Substitutions in an antibody Fv directed at an ExbD/TolR family protein

The target is an ExbD/TolR family protein from Pseudomonadota, possibly a single domain of it.

Target sequence: PPPSTNPPDKDPVVHTVVIDFDGTIYWDNDALPNQAAVDAKMVEIGALPVADQPEVHIKPNKLVDYGAVAAVMASAQRNSVKKMGMVGNEQYV

Starting Fv: VH: EVQLQQSGAELVRPGASVKLSCTTSGFTITDIALHWVKQRPEQGLEWIGRLVSRGGITKYDPKFQGKATITVDTSSNTAYLHLSSLTSEDTAVYYCDGEIYSDDGRYWGPGTSVTVSS VL: DIVMTQSPSSLTVTTGEKVTMTCKSSQSLFVSFLKINYLTWYQQKPGQSPKLLIYWASTRESGVPDRFTGSGSGTDFTLSISGVQAEDLAVYYCQNEYSTPETFGAGTKLELK

Folding the sequences together gives this model.
């Protein structure tokens, strides 16, 4: 790891976003009713400075219409959610 | 093509309030985080606060709480900086700068000069 | 609050010289998830608004000449100008974009002899 004069970061807060085959979004196991609910979560995260943002891990069902995945990712991008990545990738960047 | 336009110079008396505006073009204001920065004559830059316009969410440097209020009118792509109870310490140029969410670009307005004179 | 300390406060050089200025933060600006240092450099020429030069510590903004180089990581950052030109006369500021308040350094003023 790169050298640092600061202590290592604490374990990050992680939110898991499951996108089921029918496009239903589960945010930390709770089904969200619509895109507006997804957007509201992203607004709250994006308002935080990058230091305080949680990680948002996207876990799409392999059968899902990728339009649903694109909508979630676009919401994150539009709302400045910086720490977003797909599940199963050790490097999200 | 992203541009920020700022309202004109203000000459105000101590104790008054002033409302400065910052209008975006080339992007909707809901697609940026908008920051306000103060620069006193021959001084450095001071970050005042940030507005995430999509949710109307603001954060301020504690030094400016009670002095500065940031608001937005998304229909006109305009953010405002309200400065209250003006003193000579508020004489400065006030910049808005836009942070593009997806590419971390920063685009600065031309600044608005505020002069507080008795 | 993250304190940003720039040095030196001013530099006087001749055209063609290489200059180096530093910016130190009181806390690391490195985000490990992204592998990005949230440190930004600005150039402010007399009478003008600040102009973005370098973001993420080392990435030049479009249109910025190759003679400007940002480097460093964590708490220690450097801006170098190889072959200073007359149009480079300005005050250079670093800014913490890691956490709020998004504090600036006091600036390094570059002057020509």
């Amino acid at each position: 790891p790169p050298p640092s004069t600061n202590p290592p970061d604490k374990d990050p807060v992680v939110h898991t976003v499951v996108i089921d085959f029918d496009g239903t979004i589960y945010w930390d196991n709770d089904a969200l009713p619509n895109q507006a609910a997804v957007d509201a979560k992203m607004v709250e995260i994006g308002a935080l400075p990058v230091a305080d943002q949680p990680e948002v891990h996207i876990k799409p069902n392999k059968l899902v219409d990728y339009g649903a995945v694109a909508a979630v990712m676009a919401s994150a991008q539009r709302n400045s959610v910086k720490k977003m990545g797909m599940v199963g990738n050790e490097q999200y960047v | 093509e992203v541009q920020l336009q700022q309202s004109g110079a203000e000459l105000v008396r101590p104790g008054a309030s002033v409302k400065l505006s910052c209008t975006t073009s080339g992007f909707t204001i809901t697609d940026i985080a908008l920051h306000w920065v103060k620069q006193r004559p021959e001084q450095g830059l001071e970050w005042i606060g940030r507005l995430v316009s999509r949710g109307g969410i603001t954060k301020y440097d504690p030094k400016f709480q009670g002095k500065a209020t940031i608001t937005v009118d998304t229909s006109s792509n305009t953010a405002y900086l309200h400065l209250s109870s003006l003193t000579s310490e508020d004489t400065a140029v006030y910049y808005c700068d836009g942070e593009i969410y997806s590419d971390d670009g920063r685009y600065w307005g031309p600044g608005t000069s505020v002069t507080v004179s008795s | 609050d993250i304190v940003m300390t720039q040095s030196p406060s001013s530099l006087t050089v001749t055209t063609g010289e290489k200059v180096t200025m530093t910016c130190k933060s009181s806390q690391s600006l490195f985000v490990s998830f992204l592998k990005i240092n949230y440190l930004t450099w600005y150039q402010q020429k007399p009478g003008q608004s600040p102009k973005l030069l370098i973001y993420w510590a080392s990435t030049r903004e479009s249109g910025v000449p190759d003679r400007f180089t940002g480097s460093g990581s964590g708490t220690d950052f450097t801006l170098s100008i190889s072959g200073v030109q007359a149009e480079d006369l300005a005050v250079y500021y670093c800014q913490n974009e890691y956490s709020t308040p998004e504090t600036f350094g006091a600036g390094t003023k570059l002057e020509l002899k």

The site combines helical residues (V43, A47, V50, A51, Q77 to N79), strand residues around E55 and M84, and loop residues including P49, S80, K82 and K83. Numbering is sequential along each chain; antibody residues are marked VH or VL. Every structure and binding outcome here is a computational prediction, not a measurement. Each step modifies the incumbent, the best design so far, and is compared with it.

The first step is VL F33D, in CDR-L1, where the phenylalanine packs against target E55, K83 and M84. Predicted affinity is far lower, and no reliable binding pose emerges. Aspartate probably fails to replace the ring's nonpolar surface, and it brings a negative charge toward E55.

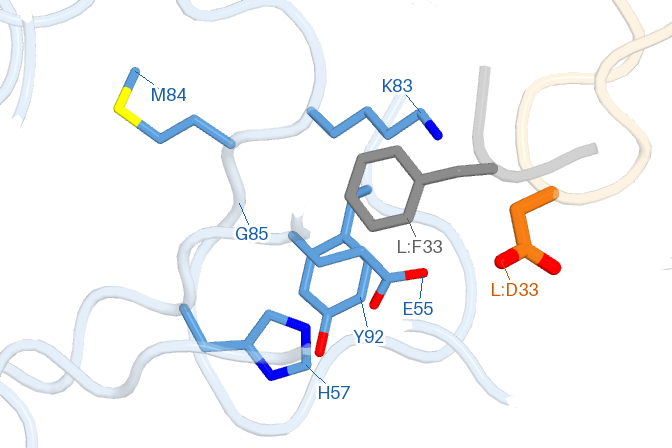
VL F33D overlaid on the earlier pose by target E55, K83 and M84, with the old side chain gray, the new one orange and target residues blue. Each close-up shows one of several predicted models, with close polar atoms joined by dashes; the text follows the consensus of the predictions, so the two can differ.

Next door, VL S32R replaces a serine that has no consistent target contact. Predicted affinity is about the same. The arginine only grazes target P8, apparently finding no useful partner, and is not kept.

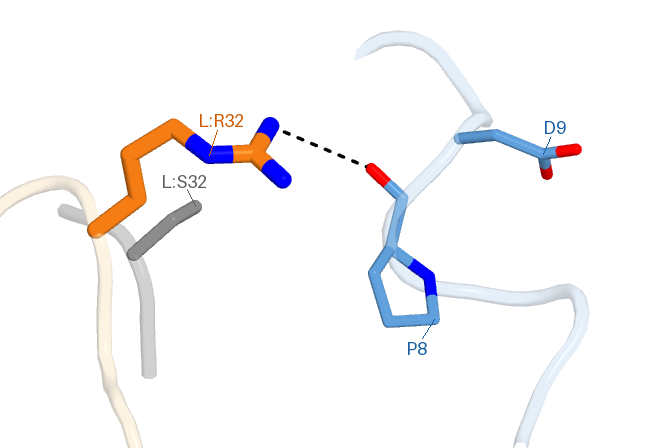
VL S32R with target P8 and D9.

VH E99H, in CDR-H3, changes the glutamate that forms a salt bridge with target K82. It is predicted to impair binding severely, leaving the pose uncertain. A mostly neutral histidine is likely a poor substitute for a carboxylate facing lysine.

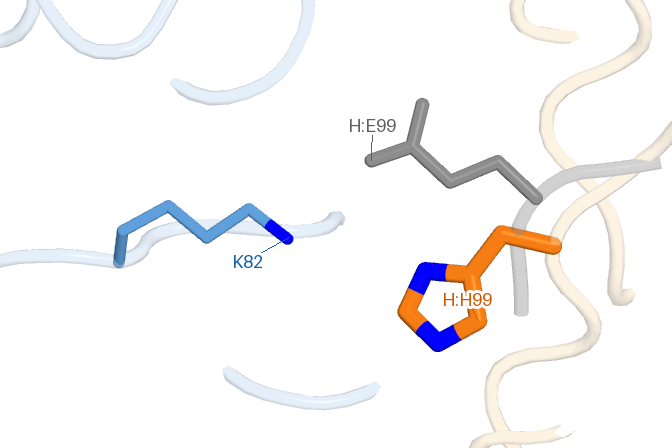
VH E99H overlaid on the earlier pose, with target K82.

VL F33Y adds a hydroxyl to the ring lying against target E55, K83 and M84. The variant underperforms badly in silico and cannot be placed with confidence. The spot may lack room or a hydrogen-bond partner for the hydroxyl.

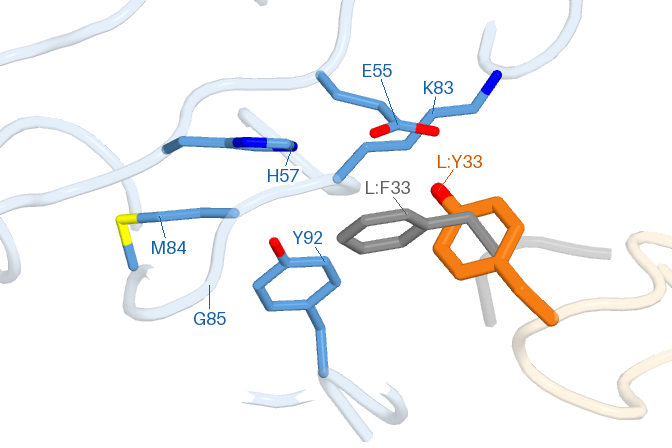
VL F33Y overlaid on the earlier pose, with target E55, K83 and M84.

VL F30Y makes the same chemical change at a CDR-L1 residue with no steady hold on the target. It is predicted to improve binding and becomes the incumbent. The tyrosine makes no steady contact either, so the contacts leave this gain unexplained.

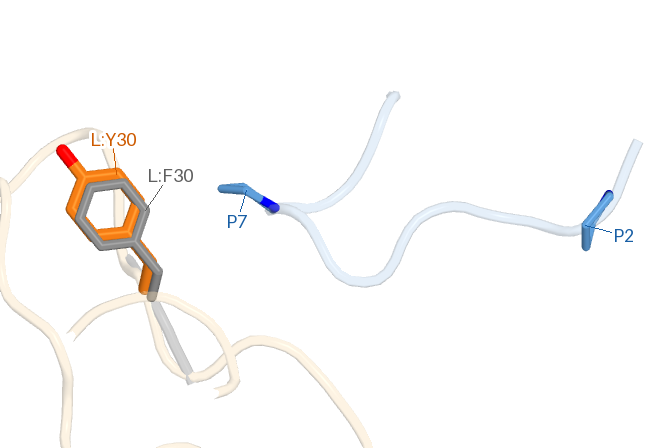
VL F30Y with target P2 and P7.

VL F33W enlarges the aromatic group facing target E55, K83 and M84. This is expected to reduce affinity sharply, and the model settles on no dependable pose. The indole may be too bulky for the space.

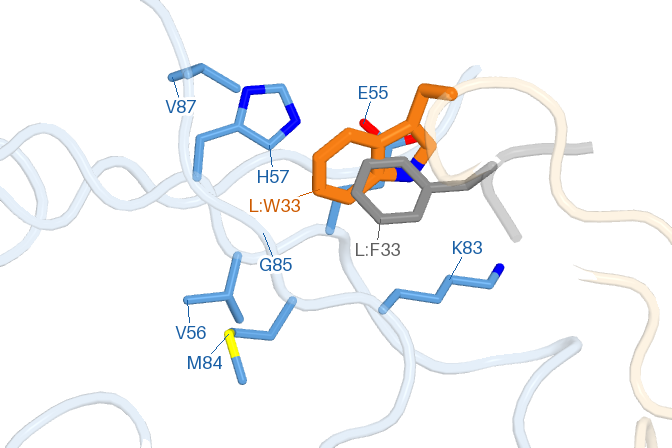
VL F33W with target E55, H57, K83 and M84.

VH Y101S shortens a CDR-H3 residue that rests on target S80 in the incumbent. The substitution is predicted to be very harmful, with no convincing complex. Serine is probably too small to cover this surface.

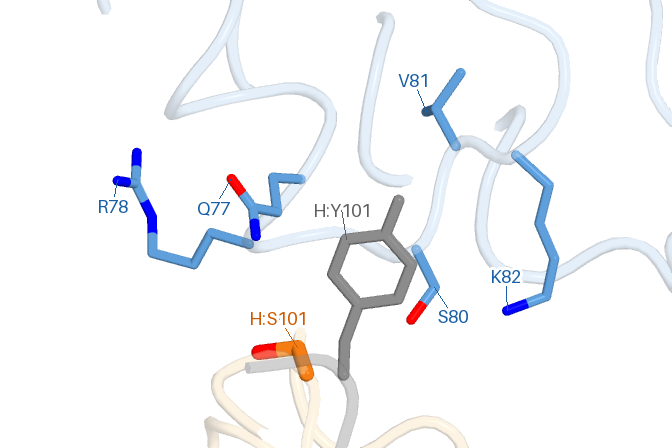
VH Y101S overlaid on the earlier pose, with target R78, S80 and K82.

VL L34M alters the CDR-L1 leucine lying against target K82 and K83. Predicted affinity is higher, and the substitution is carried forward. Methionine keeps both lysines and also reaches M84. Meanwhile VL F33 gains target H57 and G85, and VH Y101 gains R78, although VL V31 loses V50. The flexible, unbranched chain plausibly fits along the lysines' hydrocarbon stems and lets the loop settle closer.

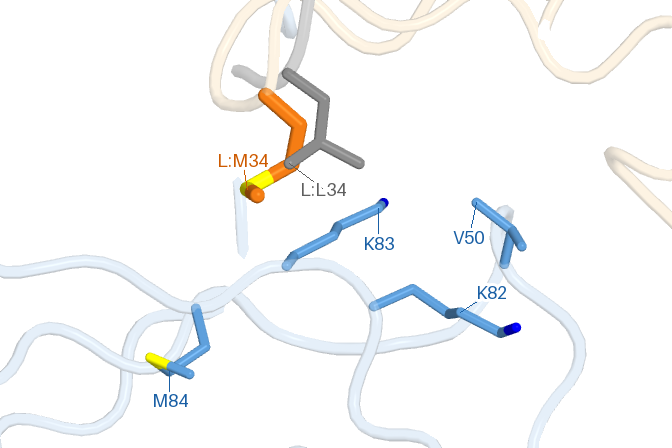
VL L34M with target K82, K83 and M84.

VL F33K replaces a ring that now touches target E55, H57, K83, M84, G85 and V87. It is predicted to impair binding greatly, and no trustworthy pose is found. Lysine could in principle pair with E55, but it lacks a flat face for packing and would sit near target K83.

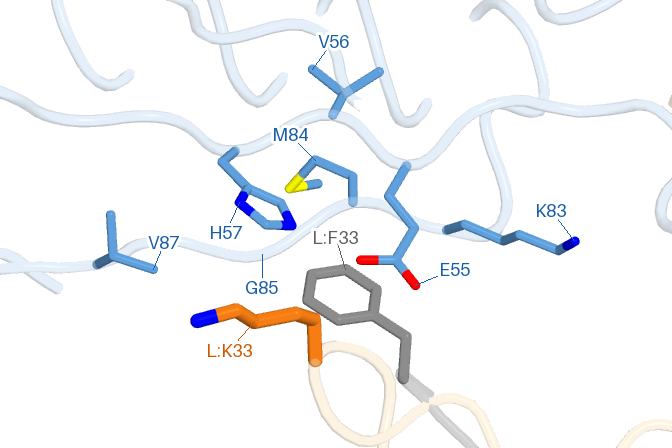
VL F33K with target E55, H57, K83 and V87.

The next step combines VH I57V, in CDR-H2, with VL T100L, in CDR-L3. The old residues pack on target A47 and P49, respectively. The pair outperforms the incumbent in silico and replaces it. Both new side chains keep those partners, while hydrogen bonds appear from VH R54 to the target R78 backbone and from the VH S102 backbone to target Q77. Leucine may suit the nonpolar proline ring better than threonine does, but neither substitution is tested alone, so the credit cannot be assigned.

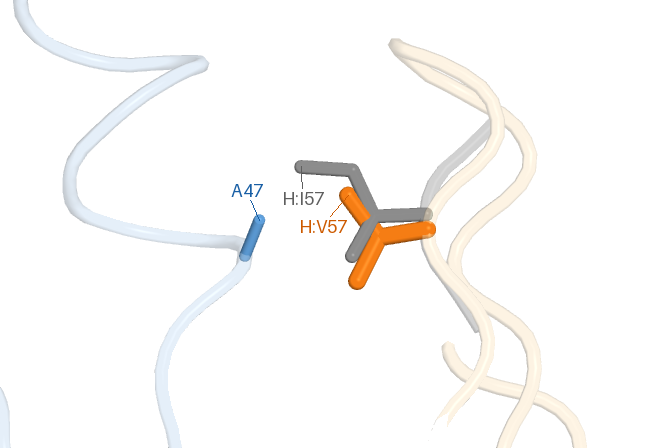
VH I57V with target A47.

VH Y101L and VL F33W are tried together. The tyrosine covers target R78, N79 and S80, and the phenylalanine spans the patch from E55 to V87. The combination is expected to reduce affinity. Leucine retains only S80, adding a backbone hydrogen bond to it, and tryptophan loses G85 and V87. Target K82 trades its salt bridge with VH E99 for one with VH D104. Given its earlier result alone, tryptophan is the likelier cause.

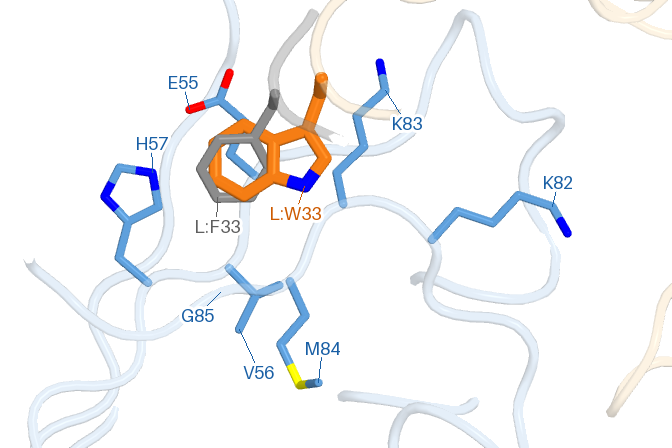
VL F33W with target E55, H57, K83 and M84.

VH G55A adds a methyl group at a CDR-H2 position with no regular target contact. It is predicted to be harmless but brings no clear gain, so the incumbent stands. Alanine brushes target V43 and A47, while the VH S102 hydrogen bond to Q77 disappears; these changes may be minor or may cancel.

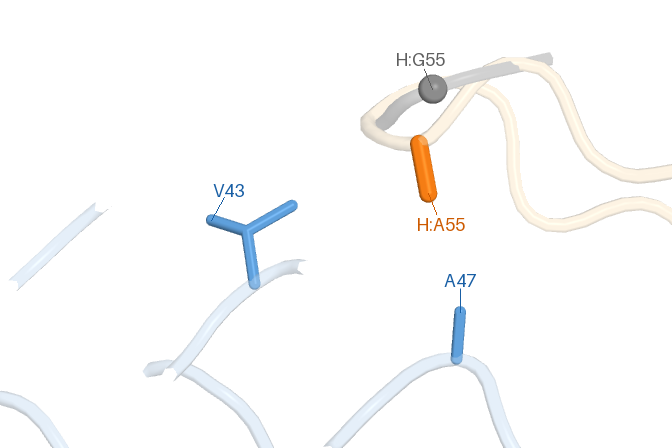
VH G55A with target V43 and A47.

VL F33W is now paired with VL E97N. The phenylalanine lies across the target's E55 and M84 strands, whereas the CDR-L3 glutamate only skims target V50. Predicted affinity is much lower, and the pose is unresolved. Tryptophan alone gave a similar result earlier, so little can be inferred about the asparagine.

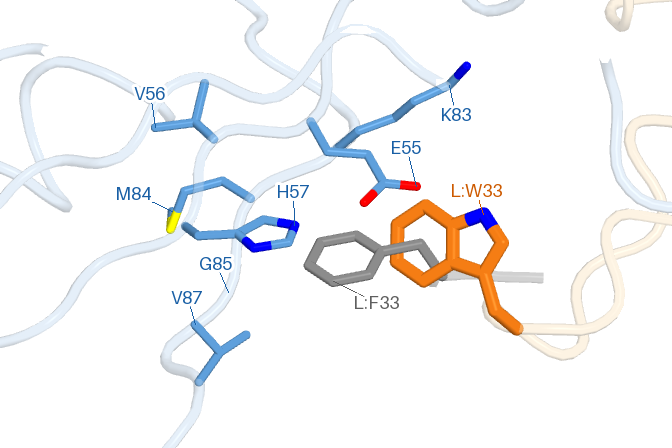
VL F33W overlaid on the earlier pose, with target E55, H57, M84 and V87.

VL F33L puts an aliphatic side chain in place of the ring on that same patch. The variant underperforms in silico. Leucine holds target E55, K83 and M84 but not H57, G85 or V87, and VH V57 loses target A47. Hydrophobicity seems enough to preserve a pose, while fuller coverage appears to depend on the shape of the phenyl ring.

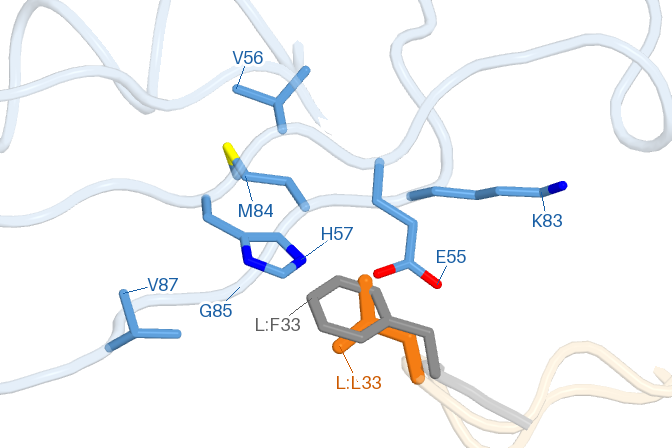
VL F33L with target E55, H57, M84 and V87.

VH G55A and VH Y101L are combined, changing the glycine without a steady partner and the tyrosine on target R78, N79 and S80. Predicted affinity is essentially unchanged, and neither is adopted. Alanine again grazes V43 and A47, and leucine packs on S80 with a backbone-to-backbone hydrogen bond. VL V31 regains target V50, while VL Y30 loses N6 and VL F33 loses V87. Leucine thus seems tolerable at VH 101, which supports blaming tryptophan for the earlier drop with VH Y101L and VL F33W.

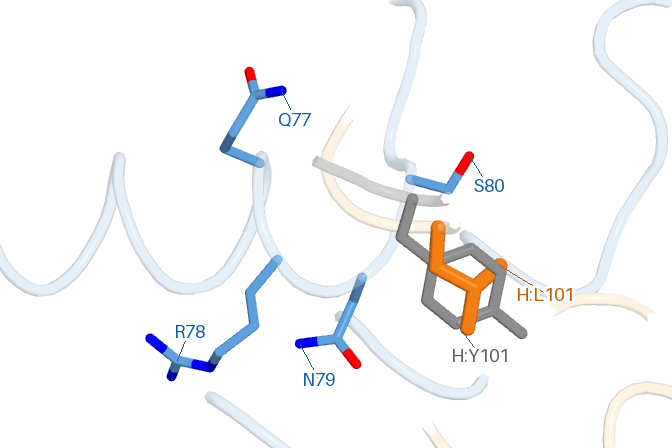
VH Y101L with target R78, N79 and S80.

The best design overall carries VH I57V together with VL F30Y, L34M and T100L. It is predicted to bind far better than the starting Fv, and its interface is modelled with confidence.

Final Fv: VH: EVQLQQSGAELVRPGASVKLSCTTSGFTITDIALHWVKQRPEQGLEWIGRLVSRGGVTKYDPKFQGKATITVDTSSNTAYLHLSSLTSEDTAVYYCDGEIYSDDGRYWGPGTSVTVSS VL: DIVMTQSPSSLTVTTGEKVTMTCKSSQSLYVSFMKINYLTWYQQKPGQSPKLLIYWASTRESGVPDRFTGSGSGTDFTLSISGVQAEDLAVYYCQNEYSLPETFGAGTKLELK

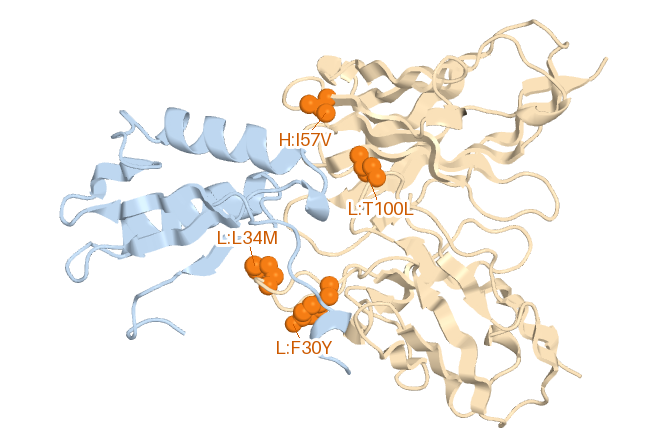
The final complex, with the target pale blue, the Fv pale orange and side chains that differ from the start as orange spheres.

The predictions favor phenylalanine at VL 33, lying across target E55, H57, K83 to G85 and V87. Beside it they prefer methionine to leucine at VL 34, along target K82 to M84. They favor an acid facing target K82, supplied by VH E99, and a sizeable side chain at VH 101 over target S80, either tyrosine or apparently leucine. Tyrosine is preferred at VL 30, which touches target N6 in the final model, though the reason is unclear.

Around target A47 to A51, the favored design offers largely nonpolar packing: VH V52 and V57 on A47, VL L100 on P49, and VL Y38 and Y98 on V50. VH V57 and VL L100 are supported only as a pair. Hydrogen bonds from VH R50, VH R54 and VL Y98 to the target backbone complete the modelled interface, although these residues are never varied. The predictions argue against charged, hydroxylated, larger or aliphatic replacements for VL F33, histidine at VH 99 and serine at VH 101, and they show no benefit from arginine at VL 32 or alanine at VH 55.